Substitutions in an antibody Fv against an actinomycete RNA-binding protein

The target was an RNA-binding protein from Actinomycetes.

Target sequence: MAEQLTKWSVTDGTVVRHMHYGLRVQIPSGEIGVVDRVDIADNYVNPADWPAIGSVVTVVGAGYAGSQLRLSTRPSHLDEARARTASTGEATARAGAEDLKGTQRVRPGEATR

Starting Fv, with each chain numbered sequentially: VH: QVQLQESGPGLVKPSETLSLTCTVSGFINEYDQFHWVRQAPGKGLEWLGVIFGLDTTLYNTPFTSRLTISVDTSKNQFSLKLSSVTAADTAVYYCARKGGYYNIHWGQGTLVTVSS VL: EIVLTQSPDFQSVTPKEKVTITCRASQSVKNVLHWYQQKPDQSPKLLIKHATTLESGIPSRFSGSGSGTDFTLTINSLEAEDAATYYCQQTFNAPWTFGQGTKLEIK

In silico complex, binder last:
């Protein structure tokens, strides 16, 4: 599928790379997004404790910076995304732990591709 | 239709390097994952490793010192090199390409025998 | 490393019977578990992805269930062509491991 990931959508992704700025995560469509290091958790996480390469993490769509998909693994962002799904019903066909689409969220950009 | 084909020598001497190539139909792109899996005669499947984004590799723990996976996009190929082989490395070797939504395609497999 | 333990290792079954194969993970893999069928001298063939999703072209007599650590592959009315070895695989955390396999034979 070539559609952009919807902001605030929840999906799973595989950590494919660690960068100084955060994580590169591949979502089910094959698209690769970036989790900024400040969006890995609600507090600071030492890079040695970041989710391991090859592990699956739950991500929230945080929008696009240009063509670059932005993602978050913050528990607070996940809670917000789930609350939005419950109140609107628009993602009911996509809701659940295995939602293959996400939502967008705006973040300051990193020098990533 | 996507096809993968393993190629390489069927016989390798102990202590040498096993080298295989997987040729992929169509273009190799950064969103596909390229895997190697092997199966010793009469045994189960063993995941060896993967290359992501054309440049990031991840290897199964026993193979981290001996295994190299690489890709050549100009030839639509990805490769496996396994150094210092022994008889325990005798197996059918499969390549696999995983796209989005767990869209996976397997090669036919090629038997590699490690023998003097 | 996540170890997948299948049960049984081997089963001889009669056509048209229901067959159940289990896969237990040493820790939670959520639903990121897949089932493969492999016949002699053939490549593995994907049957079920993400615990419950039937792969396109696979007969509806195959189904998958479970999440977390306990998973089941079910064949509701066994056919002779289903004689094969079945593997579960998790891709939740690397290394991406397979179960040891379950061989089904026809009586």
């Amino acid at each position: 599928m070539a559609e952009q990931l919807t902001k605030w959508s929840v999906t799973d992704g595989t950590v494919v790379r660690h960068m100084h700025y955060g994580l590169r995560v591949q979502i089910p469509s094959g698209e690769i997004g970036v989790v900024d290091r400040v969006d890995i958790a609600d507090n600071y996480v030492n890079p040695a404790d970041w989710p391991a390469i090859g592990s699956v993490v739950t991500v929230v769509g945080a929008g696009y910076a240009g063509s670059q998909l932005r993602l978050s693994t913050r528990p607070s962002h996940l809670d917000e995304a789930r609350a939005r799904t419950a109140s609107t019903g628009e993602a009911t066909a996509r809701a659940g732990a295995e939602d293959l689409k996400g939502t967008q969220r705006v973040r300051p950009g990193e020098a990533t591709r | 239709q996507v096809q993968l084909q393993e190629s390489g020598p069927g016989l390798v001497k102990p202590s040498e390097t096993l080298s295989l190539t997987c040729t992929v139909s169509g273009f190799i792109n950064e969103y596909d994952q390229f895997h190697w899996v092997r199966q010793a005669p009469g045994k189960g499947l063993e995941w060896l490793g993967v290359i992501f984004g054309l440049d990031t590799t991840l290897y199964n723990t026993p193979f981290t010192s001996r295994l190299t996976i690489s890709v050549d996009t100009s030839k639509n190929q990805f490769s496996l090199k396994l150094s210092s082989v022994t008889a325990a490395d005798t197996a059918v070797y499969y390549c696999a390409r995983k796209g989005g939504y767990y869209n996976i395609h397997w090669g036919q497999g090629t038997l590699v025998t490690v023998s003097s | 490393e996540i170890v997948l333990t299948q049960s049984p290792d081997f089963q001889s079954v009669t056509p048209k019977e229901k067959v159940t194969i289990t896969c237990r993970a040493s820790q939670s893999v959520k639903n990121v578990l897949h089932w493969y069928q492999q016949k002699p001298d053939q490549s593995p063939k994907l049957l079920i992805k993400h615990a419950t999703t039937l792969e396109s072209g696979i007969p509806s007599r195959f189904s998958g269930s479970g999440s977390g650590t306990d998973f089941t592959l079910t064949i509701n009315s066994l056919e002779a062509e289903d004689a094969a070895t079945y593997y579960c695989q998790q891709t939740f955390n690397a290394p991406w491991t397979f179960g040891q396999g379950t061989k089904l034979e026809i009586k």

All structures and binding outcomes were computed predictions, not measurements.

1. The mutant with VH L58V + VL H50N was predicted to bind less avidly than the starting design. VH Leu58 had rested against target Ile53, whereas VL His50 had made no steady contact. The mutant could not be placed reliably on the target, and neither substitution could be blamed alone.

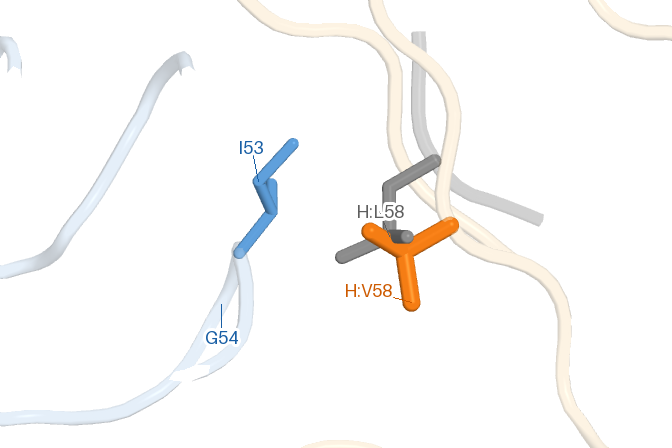
VH L58V near target Ile53 and Gly54, with the old side chain in gray, the new one in orange and target residues in blue. Only one of the repeated predictions is pictured each time, with dashes for its possible hydrogen bonds; the text counts only contacts that most of the models share.

2. With VL W96N, predicted binding worsened. VL Trp96, in CDR-L3, had lain against target Gly54 and hydrogen-bonded to its backbone. Glycine leaves its backbone accessible to a flat ring, and asparagine may have been too short to reach it, although no dependable model of the complex emerged.

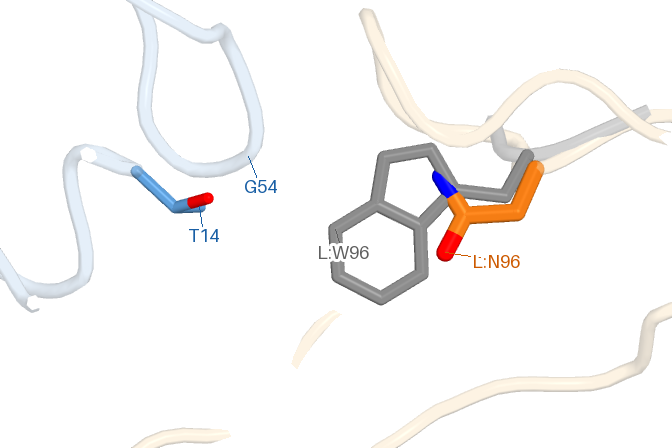
VL W96N, overlaid on the earlier pose, near target Thr14 and Gly54.

3. Compared with the starting design, VH E30W + VL W96H was modelled as the weaker binder. VH Glu30 had only grazed target Ile32, while VL Trp96 had engaged target Gly54. Added bulk at the first site or a smaller ring at the second could have been responsible, but the new binding arrangement was uncertain.

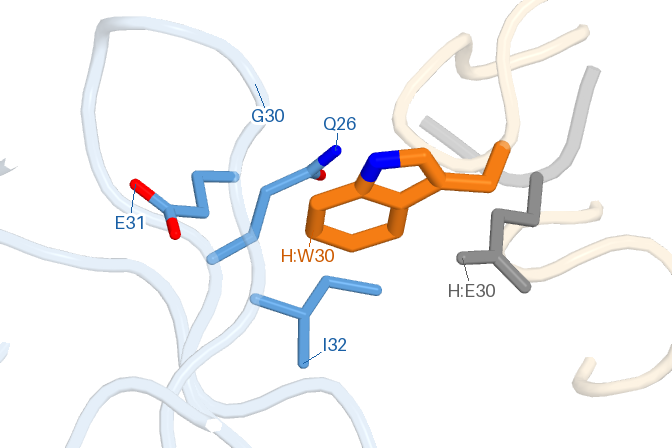
VH E30W, overlaid on the earlier pose, near target Gln26, Gly30, Glu31 and Ile32.

4. VH Y31F was predicted to hinder binding. VH Tyr31 had packed against target Ile32 and hydrogen-bonded through its backbone to target Gln26. Phenylalanine could in principle do both, so these contacts did not explain the result, and the mutant gave no reliable structure to inspect.

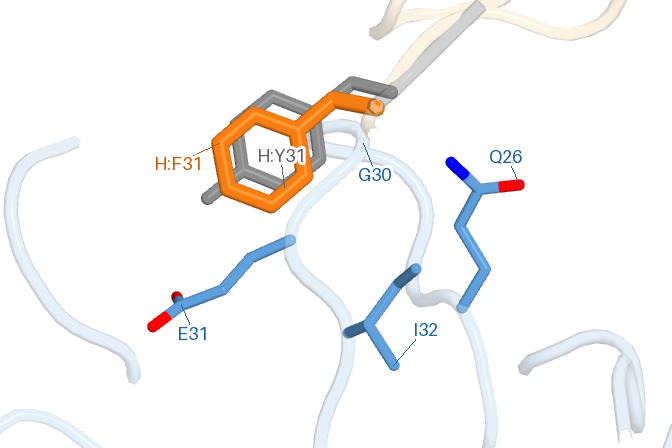
VH Y31F near target Gln26, Gly30, Glu31 and Ile32.

5. The mutant with VH G100A was expected to bind far more avidly than the starting design, and it became the best design so far. VH Gly100, in CDR-H3, had merely brushed target Pro28, Ser29 and Gly30, whereas alanine packed against Ser29. The added methyl group probably filled a small gap beside this target loop. Because alanine permits fewer backbone conformations than glycine, it may also have steadied CDR-H3.

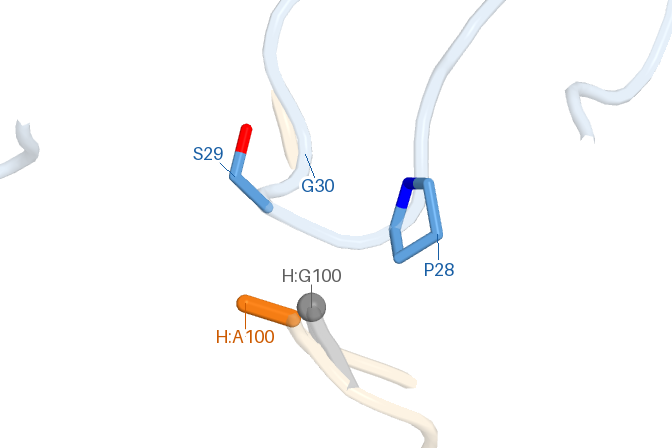
VH G100A near target Pro28, Ser29 and Gly30.

6. With VH Y31R + VH D55P, predicted binding held about level, and the pair was not kept. VH Arg31 reproduced the contacts that tyrosine made in this background, a backbone hydrogen bond to target Gln26 and packing against target Gly30 and Glu31. VH Pro55 gave up the aspartate's salt bridge to target Arg17 for a glancing contact. Either that bridge contributed little or the other substitution offset its loss.

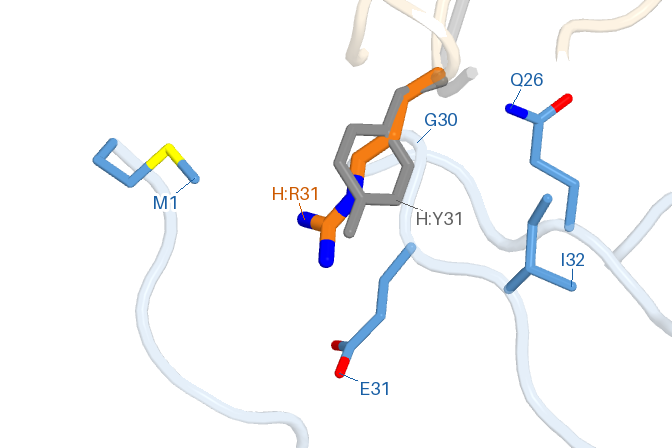
VH Y31R near target Gln26, Gly30, Glu31 and Ile32.

7. Against the best design so far, VL N31I + VL N93S was computed to bind more weakly. VL Ile31 lost a faint contact with target Asp12, and VL Ser93 still skimmed target Gly54 and Ser55 but no longer reached Val56. Such marginal changes offered no clear explanation.

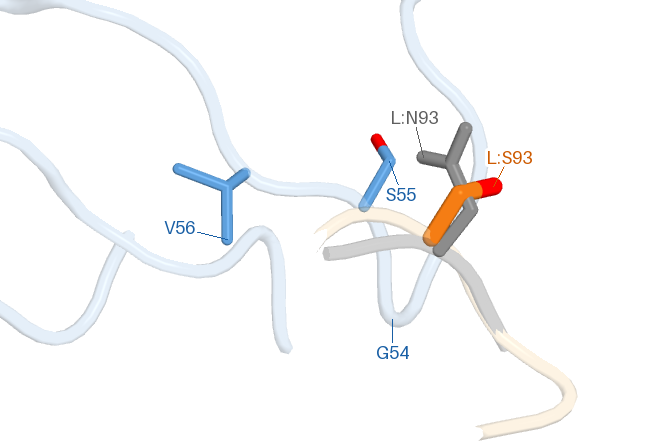
VL N93S near target Gly54, Ser55 and Val56.

8. VH L58V + VL K30R helped predicted binding, and both substitutions were carried forward. VH Val58 still packed against target Ile53, and VL Arg30 preserved the lysine's salt bridge to target Asp12 and hydrogen bond to target Thr58. Elsewhere, VH Phe52 gained packing against target Gly54 and VH Thr56 against target Ile53, while VL Trp96 lost its packing against that glycine. The interface seemed to have resettled, but the gain could not be assigned to either substitution alone.

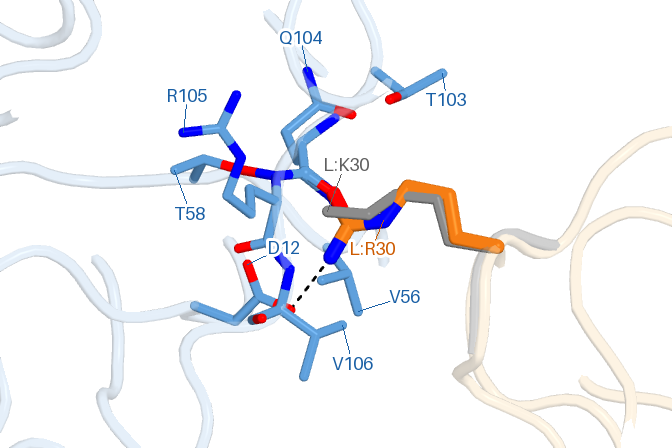
VL K30R, with the old binder overlaid on the new pose, near target Asp12, Val56 and Thr58.

9. The mutant with VL V32I + VL A94S was predicted to bind less avidly than the best design so far. VL Val32 had sat against target Val56, whereas isoleucine only grazed it and target Asp12. VL Ser94 stayed against target Gly54 but lost the alanine's backbone-to-backbone hydrogen bond. Both side chains had grown a little, suggesting that there was little spare room.

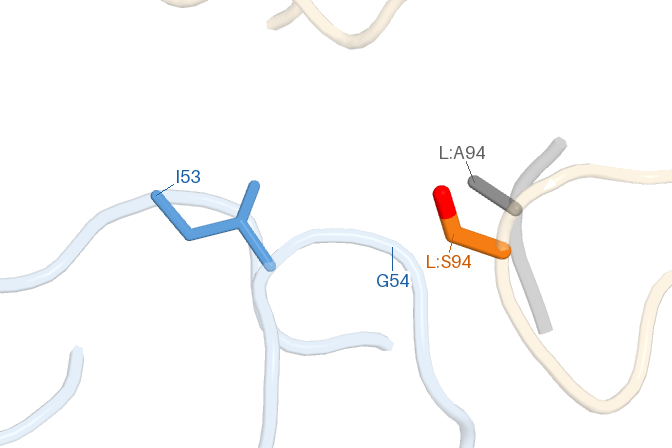
VL A94S near target Ile53 and Gly54.

10. With VH F52V + VH Y101F, predicted binding worsened greatly, and no trustworthy pose was found. VH Phe52 had covered target Thr14, Val16, Ile53 and Gly54, a largely nonpolar patch that valine was probably too small to span. VH Tyr101 had packed against target Pro28 and Ser29 and shared a backbone hydrogen bond with Pro28. Removing its hydroxyl was chemically the milder change, but its effect was not isolated.

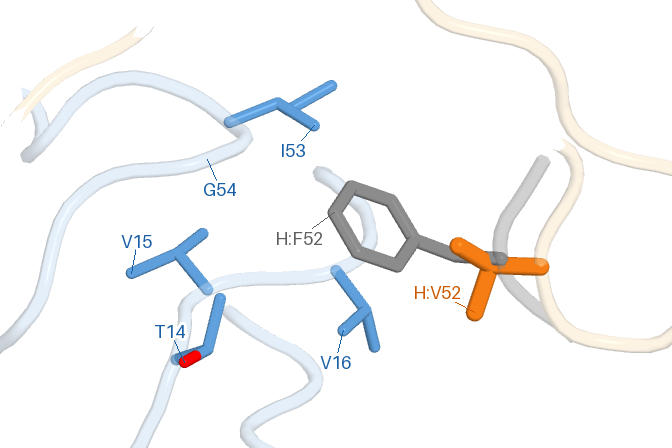
VH F52V, overlaid on the earlier pose, near target Thr14, Val16, Ile53 and Gly54.

11. Relative to the best design so far, VL W96Y was modelled as a far tighter binder, and it was adopted. VL Trp96 had by now retained only its hydrogen bond to the backbone of target Gly54. Tyrosine bonded to that backbone too and restored the packing. Its single ring, tipped with a hydroxyl, apparently suited both roles better than the bulkier indole.

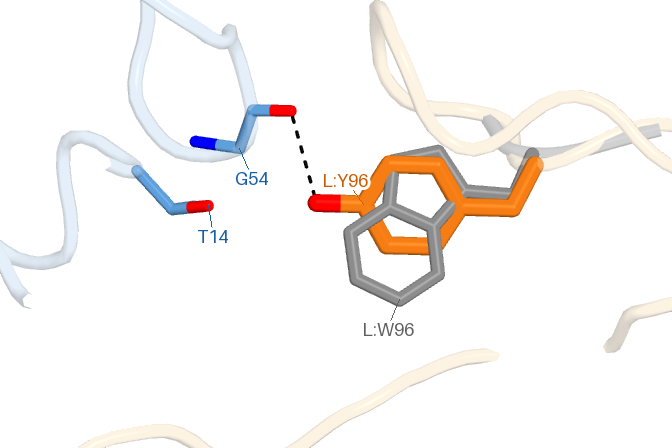
VL W96Y near target Thr14 and Gly54.

12. VL N93D was roughly neutral for predicted binding and was not retained. Aspartate lay against target Ser55 just as the similarly shaped asparagine had, which suggested that the site tolerated a negative charge without benefiting from it.

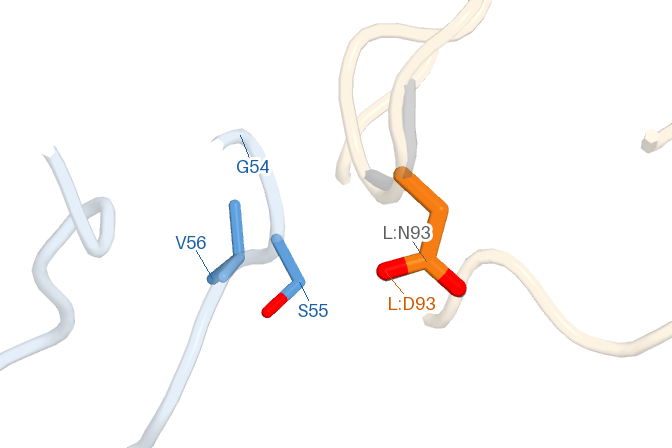
VL N93D near target Gly54, Ser55 and Val56.

13. The mutant with VH Y31E + VL N93S was expected to bind about as avidly as the best design so far, and it was set aside. VH Glu31 kept the hydrogen bond to target Gln26 and the packing against target Gly30. That bond came from the binder's backbone, which may explain why it survived side chains of either charge. At VL position 93, packing against target Ser55 loosened to light contact with Gly54 and Ser55.

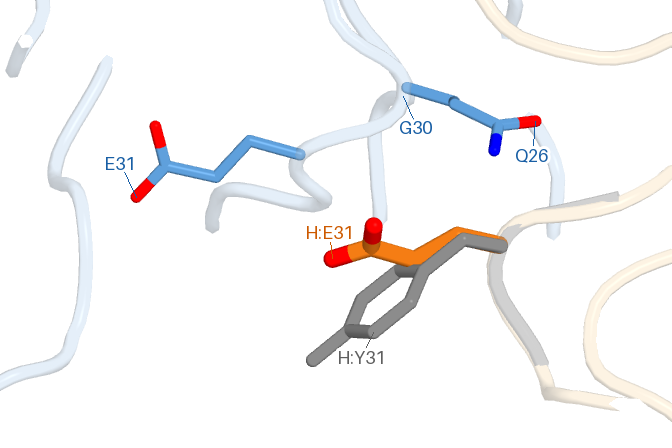
VH Y31E near target Gln26, Gly30 and Glu31.

14. With VH Y101E + VL Y96F, computed binding worsened. VH Glu101 kept the backbone hydrogen bond and packing with target Pro28 but no longer lay against target Ser29. VL Phe96 still covered target Gly54 but, lacking a hydroxyl, made no hydrogen bond to it. Either loss, or both, could have mattered.

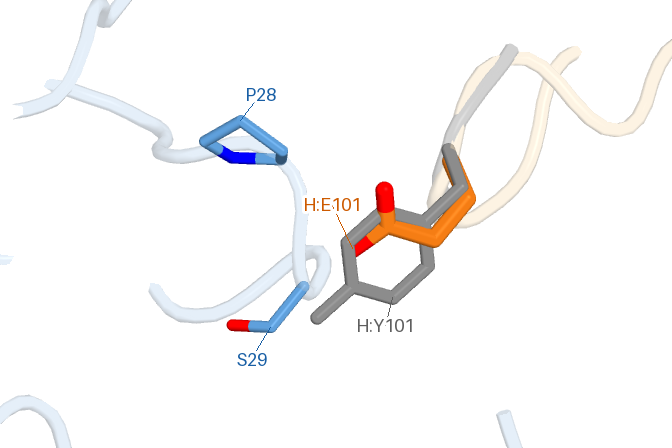
VH Y101E near target Pro28 and Ser29.

15. Set against the best design so far, VH T56F + VL A94S was predicted to bind far more weakly. VH Thr56 had packed against target Ile53, but the larger phenylalanine met target Arg17 instead. VL Ser94 exchanged the alanine's backbone hydrogen bond and packing at target Gly54 for a hydrogen bond to the backbone of target Ile53. The new contacts were apparently poor replacements for the original fit.

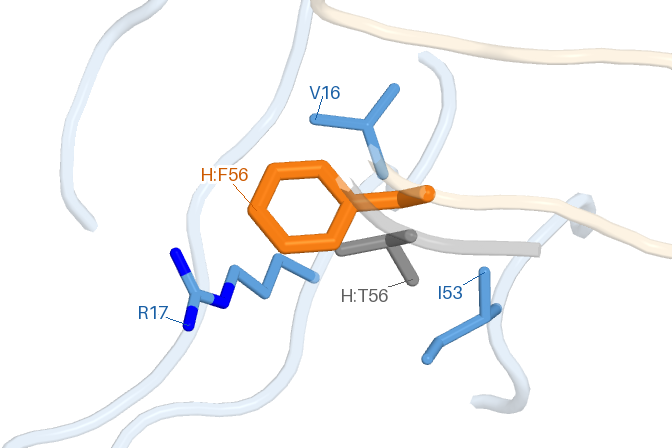
VH T56F near target Val16, Arg17 and Ile53.

16. VH F52D + VL A94Q severely hindered predicted binding and left the pose uncertain. Aspartate put a charge where VH Phe52 had covered the patch around target Val16 and Ile53. Glutamine added bulk where VL Ala94 had bonded backbone to backbone with target Gly54. Either change could plausibly have disrupted the interface.

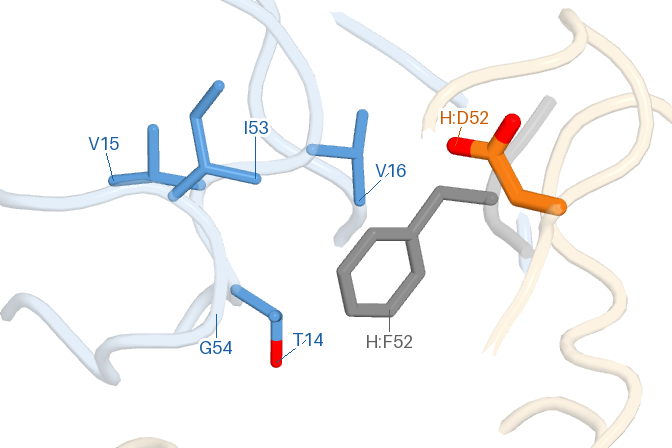
VH F52D, overlaid on the earlier pose, near target Thr14, Val16, Ile53 and Gly54.

The best design overall was mutant 11, which carried VH L58V + VH G100A + VL K30R + VL W96Y. Its interface was modelled with confidence, and it was predicted to bind far better than the starting design.

Final sequence: VH: QVQLQESGPGLVKPSETLSLTCTVSGFINEYDQFHWVRQAPGKGLEWLGVIFGLDTTVYNTPFTSRLTISVDTSKNQFSLKLSSVTAADTAVYYCARKGAYYNIHWGQGTLVTVSS VL: EIVLTQSPDFQSVTPKEKVTITCRASQSVRNVLHWYQQKPDQSPKLLIKHATTLESGIPSRFSGSGSGTDFTLTINSLEAEDAATYYCQQTFNAPYTFGQGTKLEIK

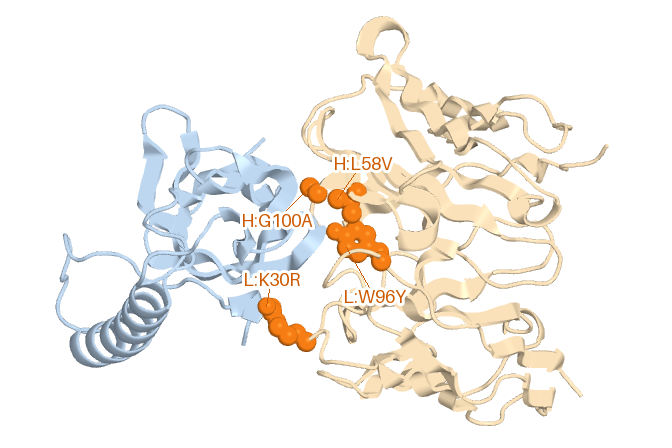
The whole final complex, with the target in pale blue, the binder in pale orange and side chains that differ from the start as orange spheres.

The predictions favored a binder that fitted closely around target Ile53 to Val56. This meant an aromatic ring at VH 52, compact threonine and valine at VH 56 and 58, and tyrosine at VL 96 to both cover and hydrogen-bond to target Gly54. VL Phe92 and VL Ala94 paired their backbones with target Val56 and Gly54, respectively, with VL Val32 packing alongside. At the target loop containing Pro28 and Ser29, the favored residues were alanine at VH 100 and tyrosine at VH 101. A positive side chain at VL 30 complemented target Asp12, and VH Gln33 hydrogen-bonded to target Gln26.

The models allowed more latitude at VH 31, VH 55 and VL 93, although phenylalanine at VH 31 fared poorly in the starting design. They disfavored glycine at VH 100 and asparagine at VL 96. On the evidence of paired substitutions only, they also argued against a small or charged residue at VH 52, extra bulk at VH 56, VL 32 or VL 94, and loss of either the VH Tyr101 ring or the VL Tyr96 hydroxyl.